The target was a WYL domain-containing protein from Streptomyces.

Target sequence: MRITSRQTSTRTRTRTLADLIRSMDRRQAVTITYAPAGEEETVRTIEVHDIRTTEDGHIVVIAMCRLRGAERQFRIDDIAAYTLHRKAFAL

Starting minibinder sequence: QEKLKKLSPDEFMETIKRNMPDLFAMLSPGEIERLKGMVENRSISDQLRMILSVVARLAAAQQ

Backbone model:
Amino acid sequence: MRITSRQTSTRTRTRTLADLIRSMDRRQAVTITYAPAGEEETVRTIEVHDIRTTEDGHIVVIAMCRLRGAERQFRIDDIAAYTLHRKAFAL
Amino acid sequence: QEKLKKLSPDEFMETIKRNMPDLFAMLSPGEIERLKGMVENRSISDQLRMILSVVARLAAAQQ
């Protein structure tokens, strides 16, 4: 079963971070709706590798983007929704 | 693509307080100081894991 969660406030930020850390620990993919300001919304399936902070005070997710085969930064503030996949990749 | 920055222990705890006030409110002053002492040698994700594990243990103890 897949559960989609929306991130609409700072109160949901803790749940989002906990879910992303859990997905990283379990090596489970996450499909995110990524909606940076001034840009079109996109949907991406990613594998979270790390969570970092930036010079401008943002929290970013460092993740492999499956479609592009490349690691990218995603601001947690710009993740409008996410779905956790239950399948884990073998170690 | 933004430039990454390693936060000092104080900067990290302020980031937690700003982004996850509910989580921060569960930490005692002693837990905050202990976590700050461990932060200097760990990644942000490791620091978050440690904080979340403390909170999870507190929630489990209520059952």

All structures and binding changes described here were computed, not measured.

## Variant 1: V39I and A56E

Replacing Val39 in the binder's third helix with isoleucine and Ala56 in its fourth with glutamate gave a predicted gain over the starting design. Neither position held a consistent contact with the target before or after. Elsewhere, binder Ser45 lost its hydrogen bond to target Asp50, and binder Leu48 left target Ile21, so the contacts did not explain the gain. Both replacements were carried forward as the baseline, the best design so far.

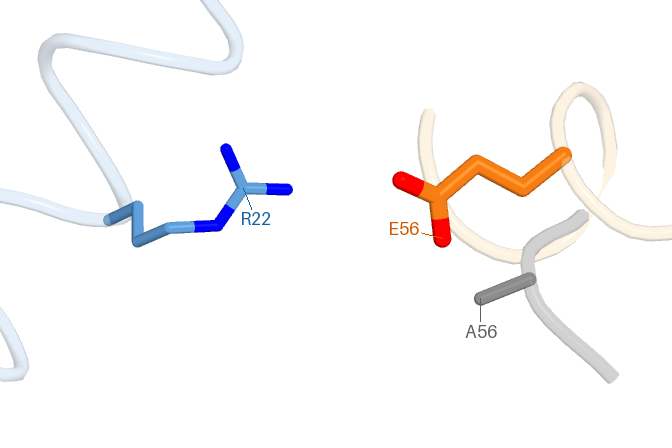
A56E beside target Arg22, with the old side chain in gray, the new one in orange and the target residue in blue. Here and below, any dashes link polar atoms that lie close in one sampled model; the discussion ignores those that don't recur across predictions.

## Variant 2: F24K

F24K, in the binder's second helix, left predicted binding about the same. Neither phenylalanine nor lysine engaged the target steadily, which may be why exchanging an aromatic ring for a charge mattered so little. Binder Leu4, Phe12 and Thr15 picked up contacts, while binder Leu23 lost its packing against target Thr14. The baseline was unchanged.

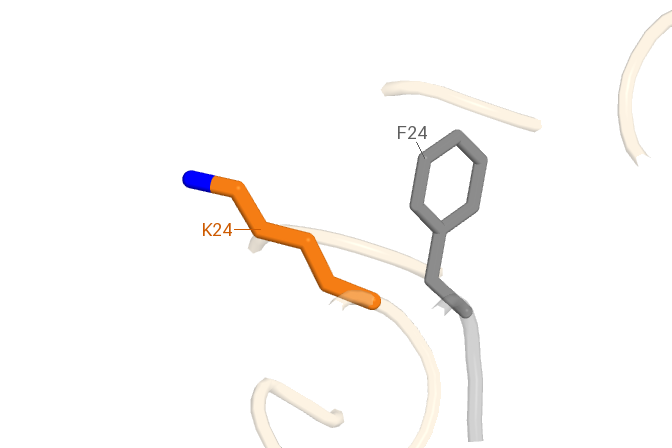
F24K, with no target residue near enough to be drawn.

## Variant 3: M20V

With M20V, in the loop after the binder's first helix, the design ranked higher. Methionine had rested against Thr14 and Leu17 of a target helix, whereas valine met Arg13 and Thr14. Nearby, binder Asn19 gained a hydrogen bond to the backbone of target Ile59, and the backbone of binder Leu23 gained one to target Thr14. The shorter, branched side chain may have let the loop settle closer while preserving nonpolar packing. Val20 joined the baseline.

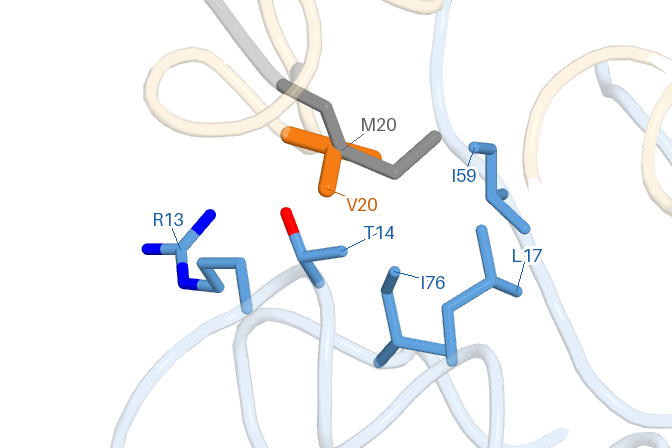
M20V among target Arg13, Thr14, Leu17, Ile59 and Ile76.

## Variant 4: L4Q

L4Q, in the binder's N-terminal loop, produced a predicted loss. Leucine had lain against Arg52 on a target strand, and glutamine kept that contact while adding a hydrogen bond to the same residue. An extra hydrogen bond need not help, since polar groups must give up bonds to water to form it. Leucine may simply have suited the nonpolar stem of the arginine better, and it was retained.

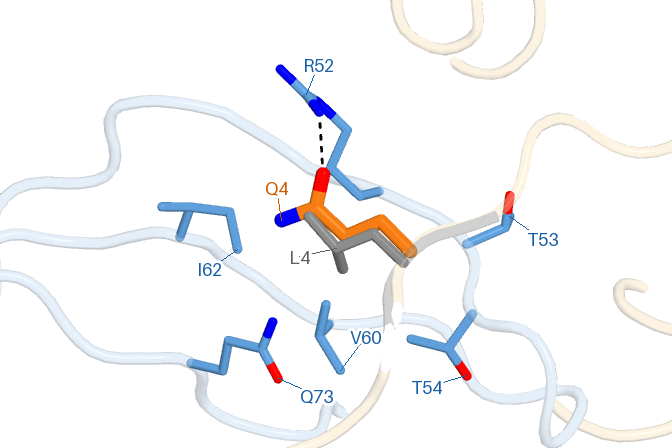
L4Q with target Arg52, Thr53, Thr54, Val60, Ile62 and Gln73.

## Variant 5: K5N and L48M

Combining K5N in the binder's N-terminal loop with L48M in its third helix gave a design expected to be a much weaker binder. Binder Asn5 preserved the backbone pairing with target Thr53 and the contact with target Glu55, but lacked a second hydrogen bond to Thr53. Binder Met48 still met target Ile51, but exchanged target Leu17 for Ile21 and Met24. Binder Leu52 also parted from that leucine. Looser loop anchoring or rearranged hydrophobic packing could have been responsible, and neither replacement was kept.

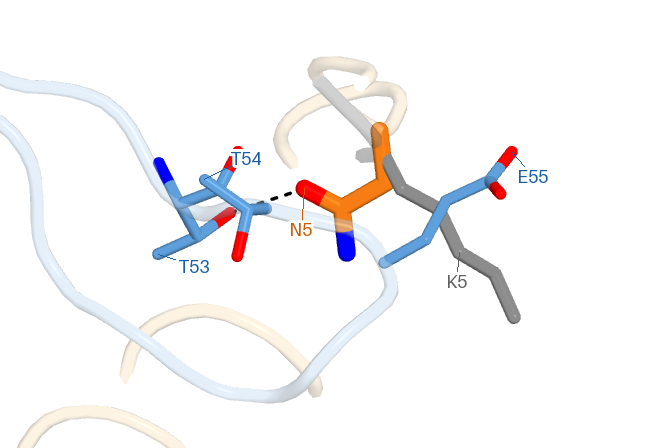
K5N alongside target Thr53, Thr54 and Glu55.

## Variant 6: Q1Y and S45D

A large predicted loss followed Q1Y at the binder's N-terminus and S45D in its third helix. Tyrosine leaned on target Gln73, which glutamine had only grazed. Binder Ser45 had brushed target Asp50 and Ile51, while aspartate brushed target Arg52 instead. Packing disappeared between binder Ile44 and target Arg52, and between binder Leu52 and target Ala18. Repulsion between the new carboxylate and target Asp50 was one possible cause, though the two replacements were not tested separately. Both were dropped.

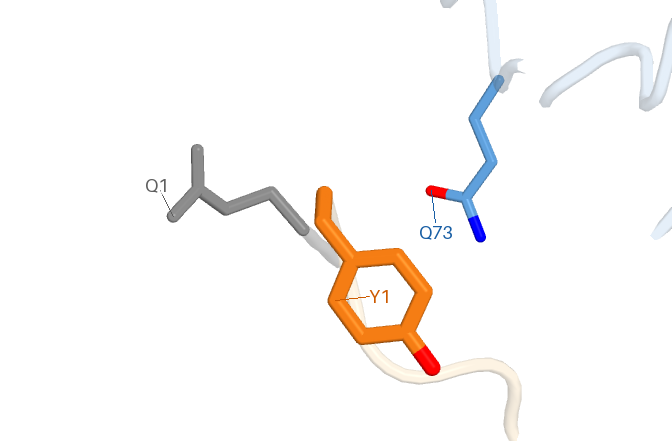
Q1Y next to target Gln73.

## Variant 7: D22Y

D22Y, in the binder's second helix, ranked lower than the baseline. Aspartate had formed hydrogen bonds to both the backbone and the side chain of target Thr14. Tyrosine made only glancing contact with target Thr10, Arg11 and Thr14, and binder Asn19 lost its bond to the backbone of target Ile59. The bulky ring probably could not reproduce the geometry of the compact carboxylate. Asp22 stayed in the binder.

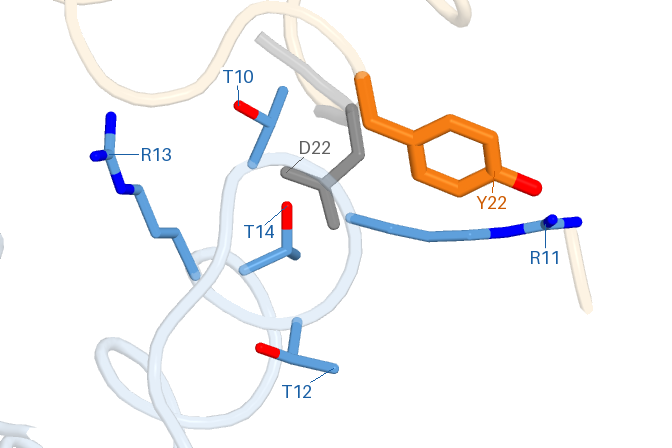
D22Y near target Thr10, Arg11, Thr12, Arg13 and Thr14.

## Variant 8: T15N, E40Y and R49K

The combination of T15N, E40Y and R49K ranked far lower. In the baseline, Thr15 of the binder's first helix had touched target Gly57 and Ile59, and Glu40 of its third helix had no lasting partner. Binder Arg49, in the following loop, had lain against target Ile21 and formed a salt bridge with target Asp25. The variant could not be placed reliably on the target, so there were no new contacts to interpret and no single replacement to blame. The baseline stood.

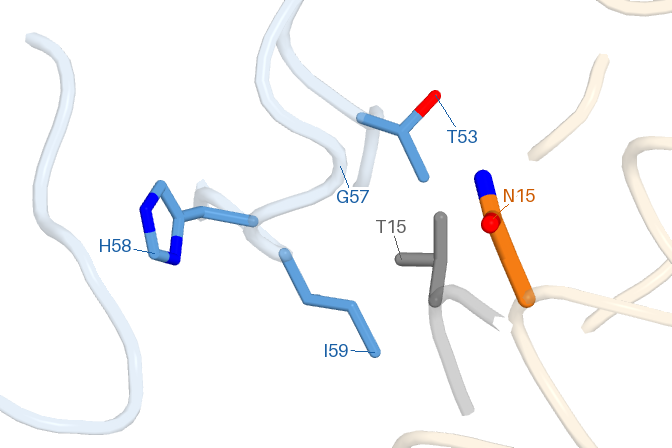
T15N with target Thr53, Gly57, His58 and Ile59.

## Variant 9: V20N and D22S

Introducing V20N and D22S around the start of the binder's second helix brought a large predicted loss. Valine had supplied packing against target Arg13 and Thr14, and aspartate had supplied hydrogen bonds to Thr14. No trustworthy bound arrangement emerged for the variant. Asparagine is more polar than valine, and serine lacks the reach and charge of aspartate, so the pair may have undermined two neighboring holds on the same target helix. Both were discarded.

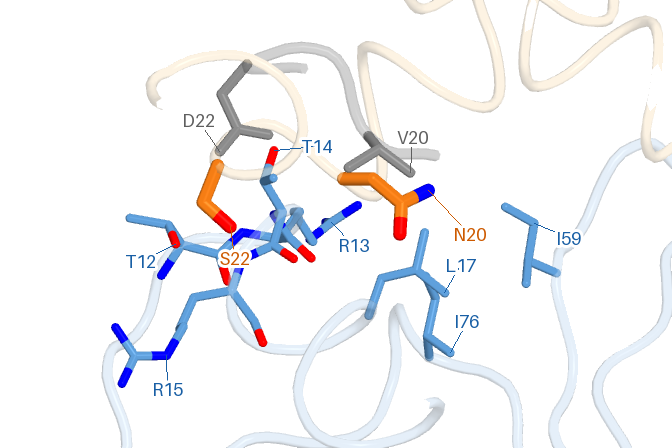
V20N and D22S laid onto the earlier design's pose, with target residues including Arg13, Thr14 and Leu17.

## Variant 10: L52M and E56D

L52M and E56D, both in the binder's fourth helix, made no appreciable difference to the ranking. Methionine covered the same target patch as leucine, formed by Leu17, Ala18 and Ile21. Aspartate, like glutamate, only skimmed target Arg22. Both replacements preserved the general chemistry of their positions, consistent with the outcome, although binder Val20 lost contact with target Thr14. Neither was adopted.

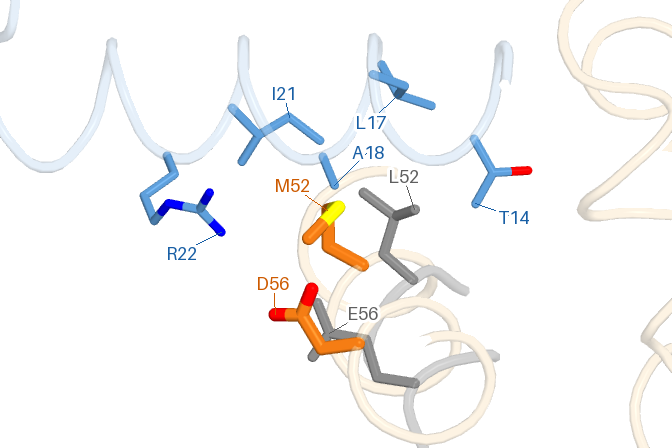
L52M and E56D with target Thr14, Leu17, Ala18, Ile21 and Arg22.

## Variant 11: F12L and I51P

With F12L in its first helix and I51P in the loop before its fourth, the design was expected to be a stronger binder. Binder Leu12 reached target Arg52, where phenylalanine had made no consistent contact. Binder position 51 had no steady partner in either form.

The binder also shifted on the target. Its Val20 and Leu23 gained packing against target Leu17, and its Leu4 against target Ile62, while some contacts with target Thr53 and His58 disappeared. Proline restricts backbone geometry and might have encouraged the move, but its effect could not be separated from that of F12L. Both entered the baseline.

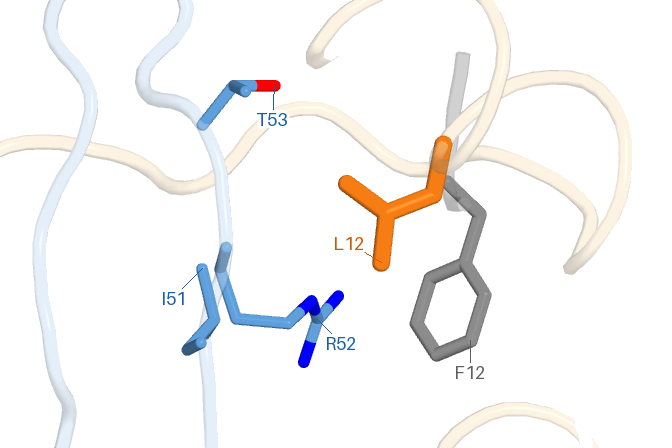
F12L with target Ile51, Arg52 and Thr53, the old binder laid onto the new pose.

## Variant 12: R42Y

R42Y, in the binder's third helix, led to a predicted loss. Arginine had rested against target Asp50, a reasonable neighbor for a positive charge, whereas tyrosine found no stable partner. The binder moved again, regaining hydrogen bonds to target His58 and Thr53. However, its Leu12 left target Arg52, and its Leu23 left target Leu17 and Ala18. In this setting the lost packing seemed to outweigh the recovered bonds, and the baseline kept arginine.

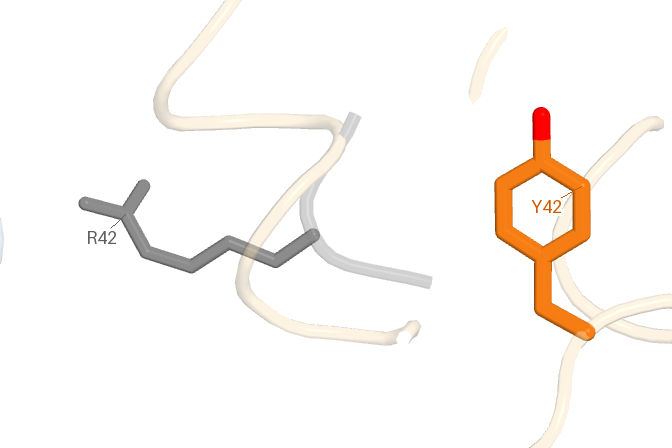
R42Y with the old binder laid onto the new pose and no target residue close enough to be drawn.

## Variant 13: Q1N and L27Y

Q1N at the N-terminus, paired with L27Y in the loop after the binder's second helix, ranked much lower. Asparagine still touched target Gln73 but lacked the hydrogen bond made by the longer glutamine. Leucine had sat against target Ala18, a contact that tyrosine did not maintain. As the pose changed, binder Val20 and Leu23 withdrew from target Leu17, and binder Leu12 from target Arg52. Poor accommodation of the ring and the missing terminal bond could each have contributed. Neither replacement was retained.

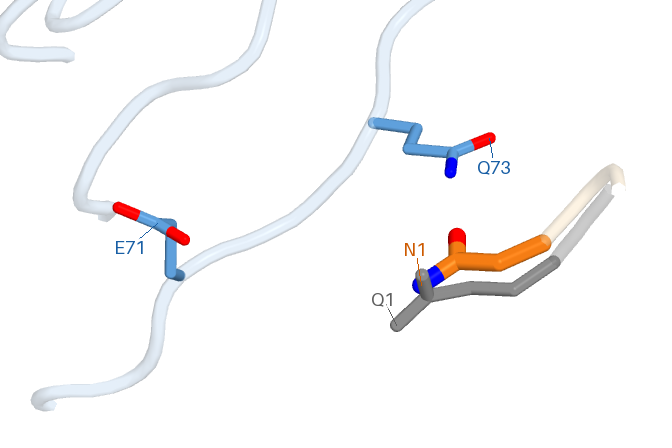
Q1N beside target Glu71 and Gln73.

## Variant 14: L12F, R42Y and R49G

Together, L12F, R42Y and R49G yielded a predicted gain. The restored binder Phe12 met target Ile51 as well as Arg52. Where binder Arg42 had touched only target Asp50, tyrosine now spread across target His49, Asp50, Ile62 and Glu71 and formed a hydrogen bond to Glu71. A broad ring with a polar tip plausibly suited this mixed strand surface. Binder Ser43 and the backbone of binder Ile39 also gained hydrogen bonds to target Arg52, though some packing on target Ala18 and Arg22 was lost.

Binder loop position 49 had no regular target contact before or after. Since R42Y alone had ranked lower, the tyrosine's fit apparently depended on its companions, perhaps because glycine freed the loop beyond its helix. All three replacements went into the baseline.

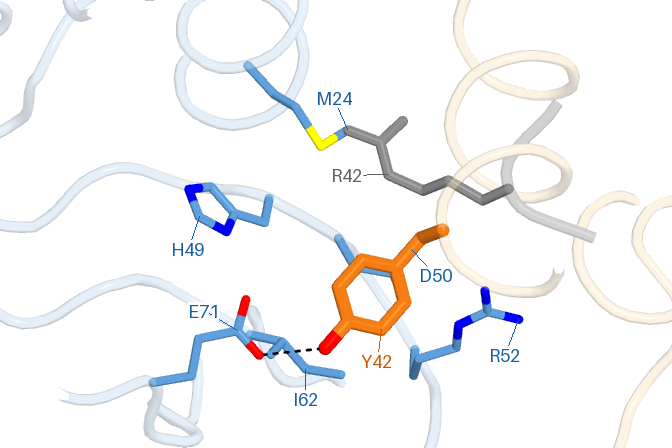
R42Y among target Met24, His49, Asp50, Arg52, Ile62 and Glu71.

## Variant 15: E2P and F12L

The variant carrying E2P in the N-terminal loop and F12L in the first helix ranked about level with the baseline. Proline preserved the packing against target Thr54 and the backbone hydrogen bond to target Gln73. It gave up glutamate's salt bridge to target Arg75 but also removed a negative charge near target Asp56, effects that may have offset each other. Binder Leu12 held target Arg52 but no longer reached target Ile51. The result suggested that binder Phe12 was not essential, but the baseline remained as it was.

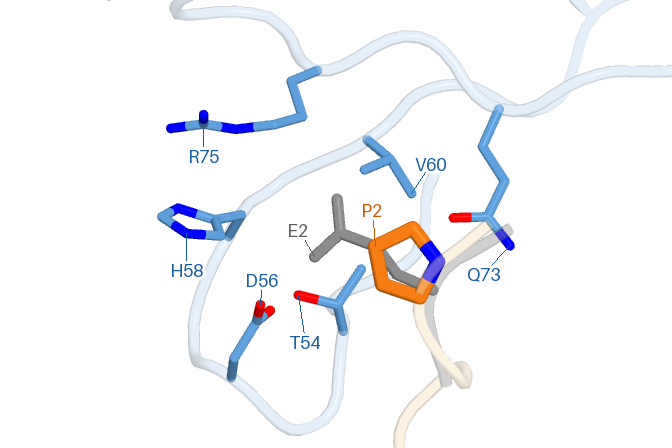
E2P with target Thr54, Asp56, His58, Val60, Gln73 and Arg75.

## Variant 16: M26E

Predicted binding was essentially unchanged by M26E in the binder's second helix. Methionine had lain against target Thr14 and Arg15. Glutamate exchanged that packing for a salt bridge with target Arg22, while the backbone hydrogen bond to that arginine persisted. The charge pair, together with new contacts from binder Asp22, Leu27 and Glu31, may have roughly repaid the lost packing. The replacement was not carried forward.

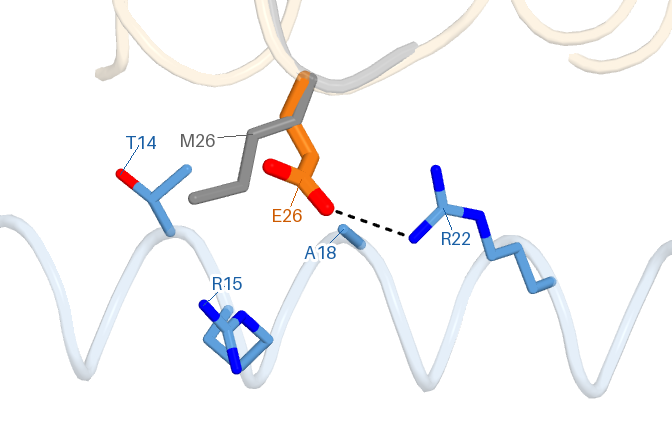
M26E near target Thr14, Arg15, Ala18 and Arg22.

## Final design

Variant 14 was the best design overall and ranked far higher than the start. It carried M20V, V39I, R42Y, R49G, I51P and A56E, and its interface was predicted with confidence.

Final sequence: QEKLKKLSPDEFMETIKRNVPDLFAMLSPGEIERLKGMIENYSISDQLGMPLSVVERLAAAQQ

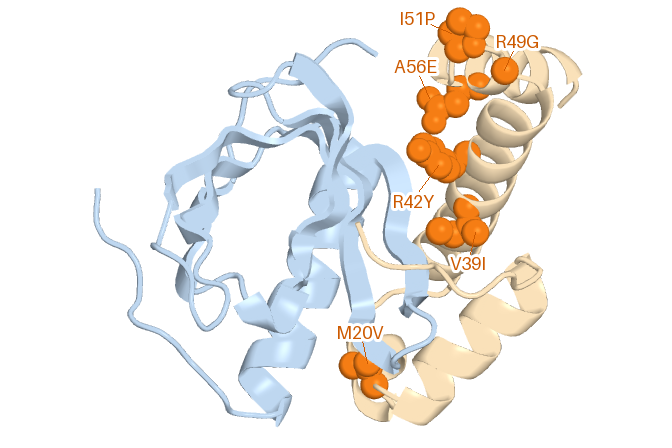
The whole final complex, with the target in pale blue, the binder in pale orange and side chains that differ from the start as orange spheres.

## What the predictions favored

Along the target helix, the predictions favored aliphatic side chains. Binder Val20, Leu23, Leu27 and Leu35 together covered target Thr14, Leu17, Ala18 and Ile21, and valine in place of methionine at binder position 20 was the only gain traced to a single replacement. Complementary charges bordered this patch, with binder Glu31, Arg34 and Glu56 pairing with target Arg22, Asp25 and Arg27, respectively.

On the target strands, the favored design used its N-terminal backbone to bond with target Thr53, Glu55 and Gln73. It set hydrophobic residues against target Arg52: leucine at binder position 4, and phenylalanine or leucine at 12. Binder Tyr42 spanned the surface around target Asp50 and Glu71, but was favored only when introduced with R49G and L12F. Binder positions 2, 24 and 26 tolerated quite different chemistry where tested.

The predictions argued against glutamine at binder position 4, tyrosine in place of binder Asp22, and R42Y on its own. They also disfavored the combinations K5N with L48M, Q1Y with S45D, V20N with D22S, Q1N with L27Y, and T15N with E40Y and R49K, although none of those large predicted losses could be assigned to one replacement.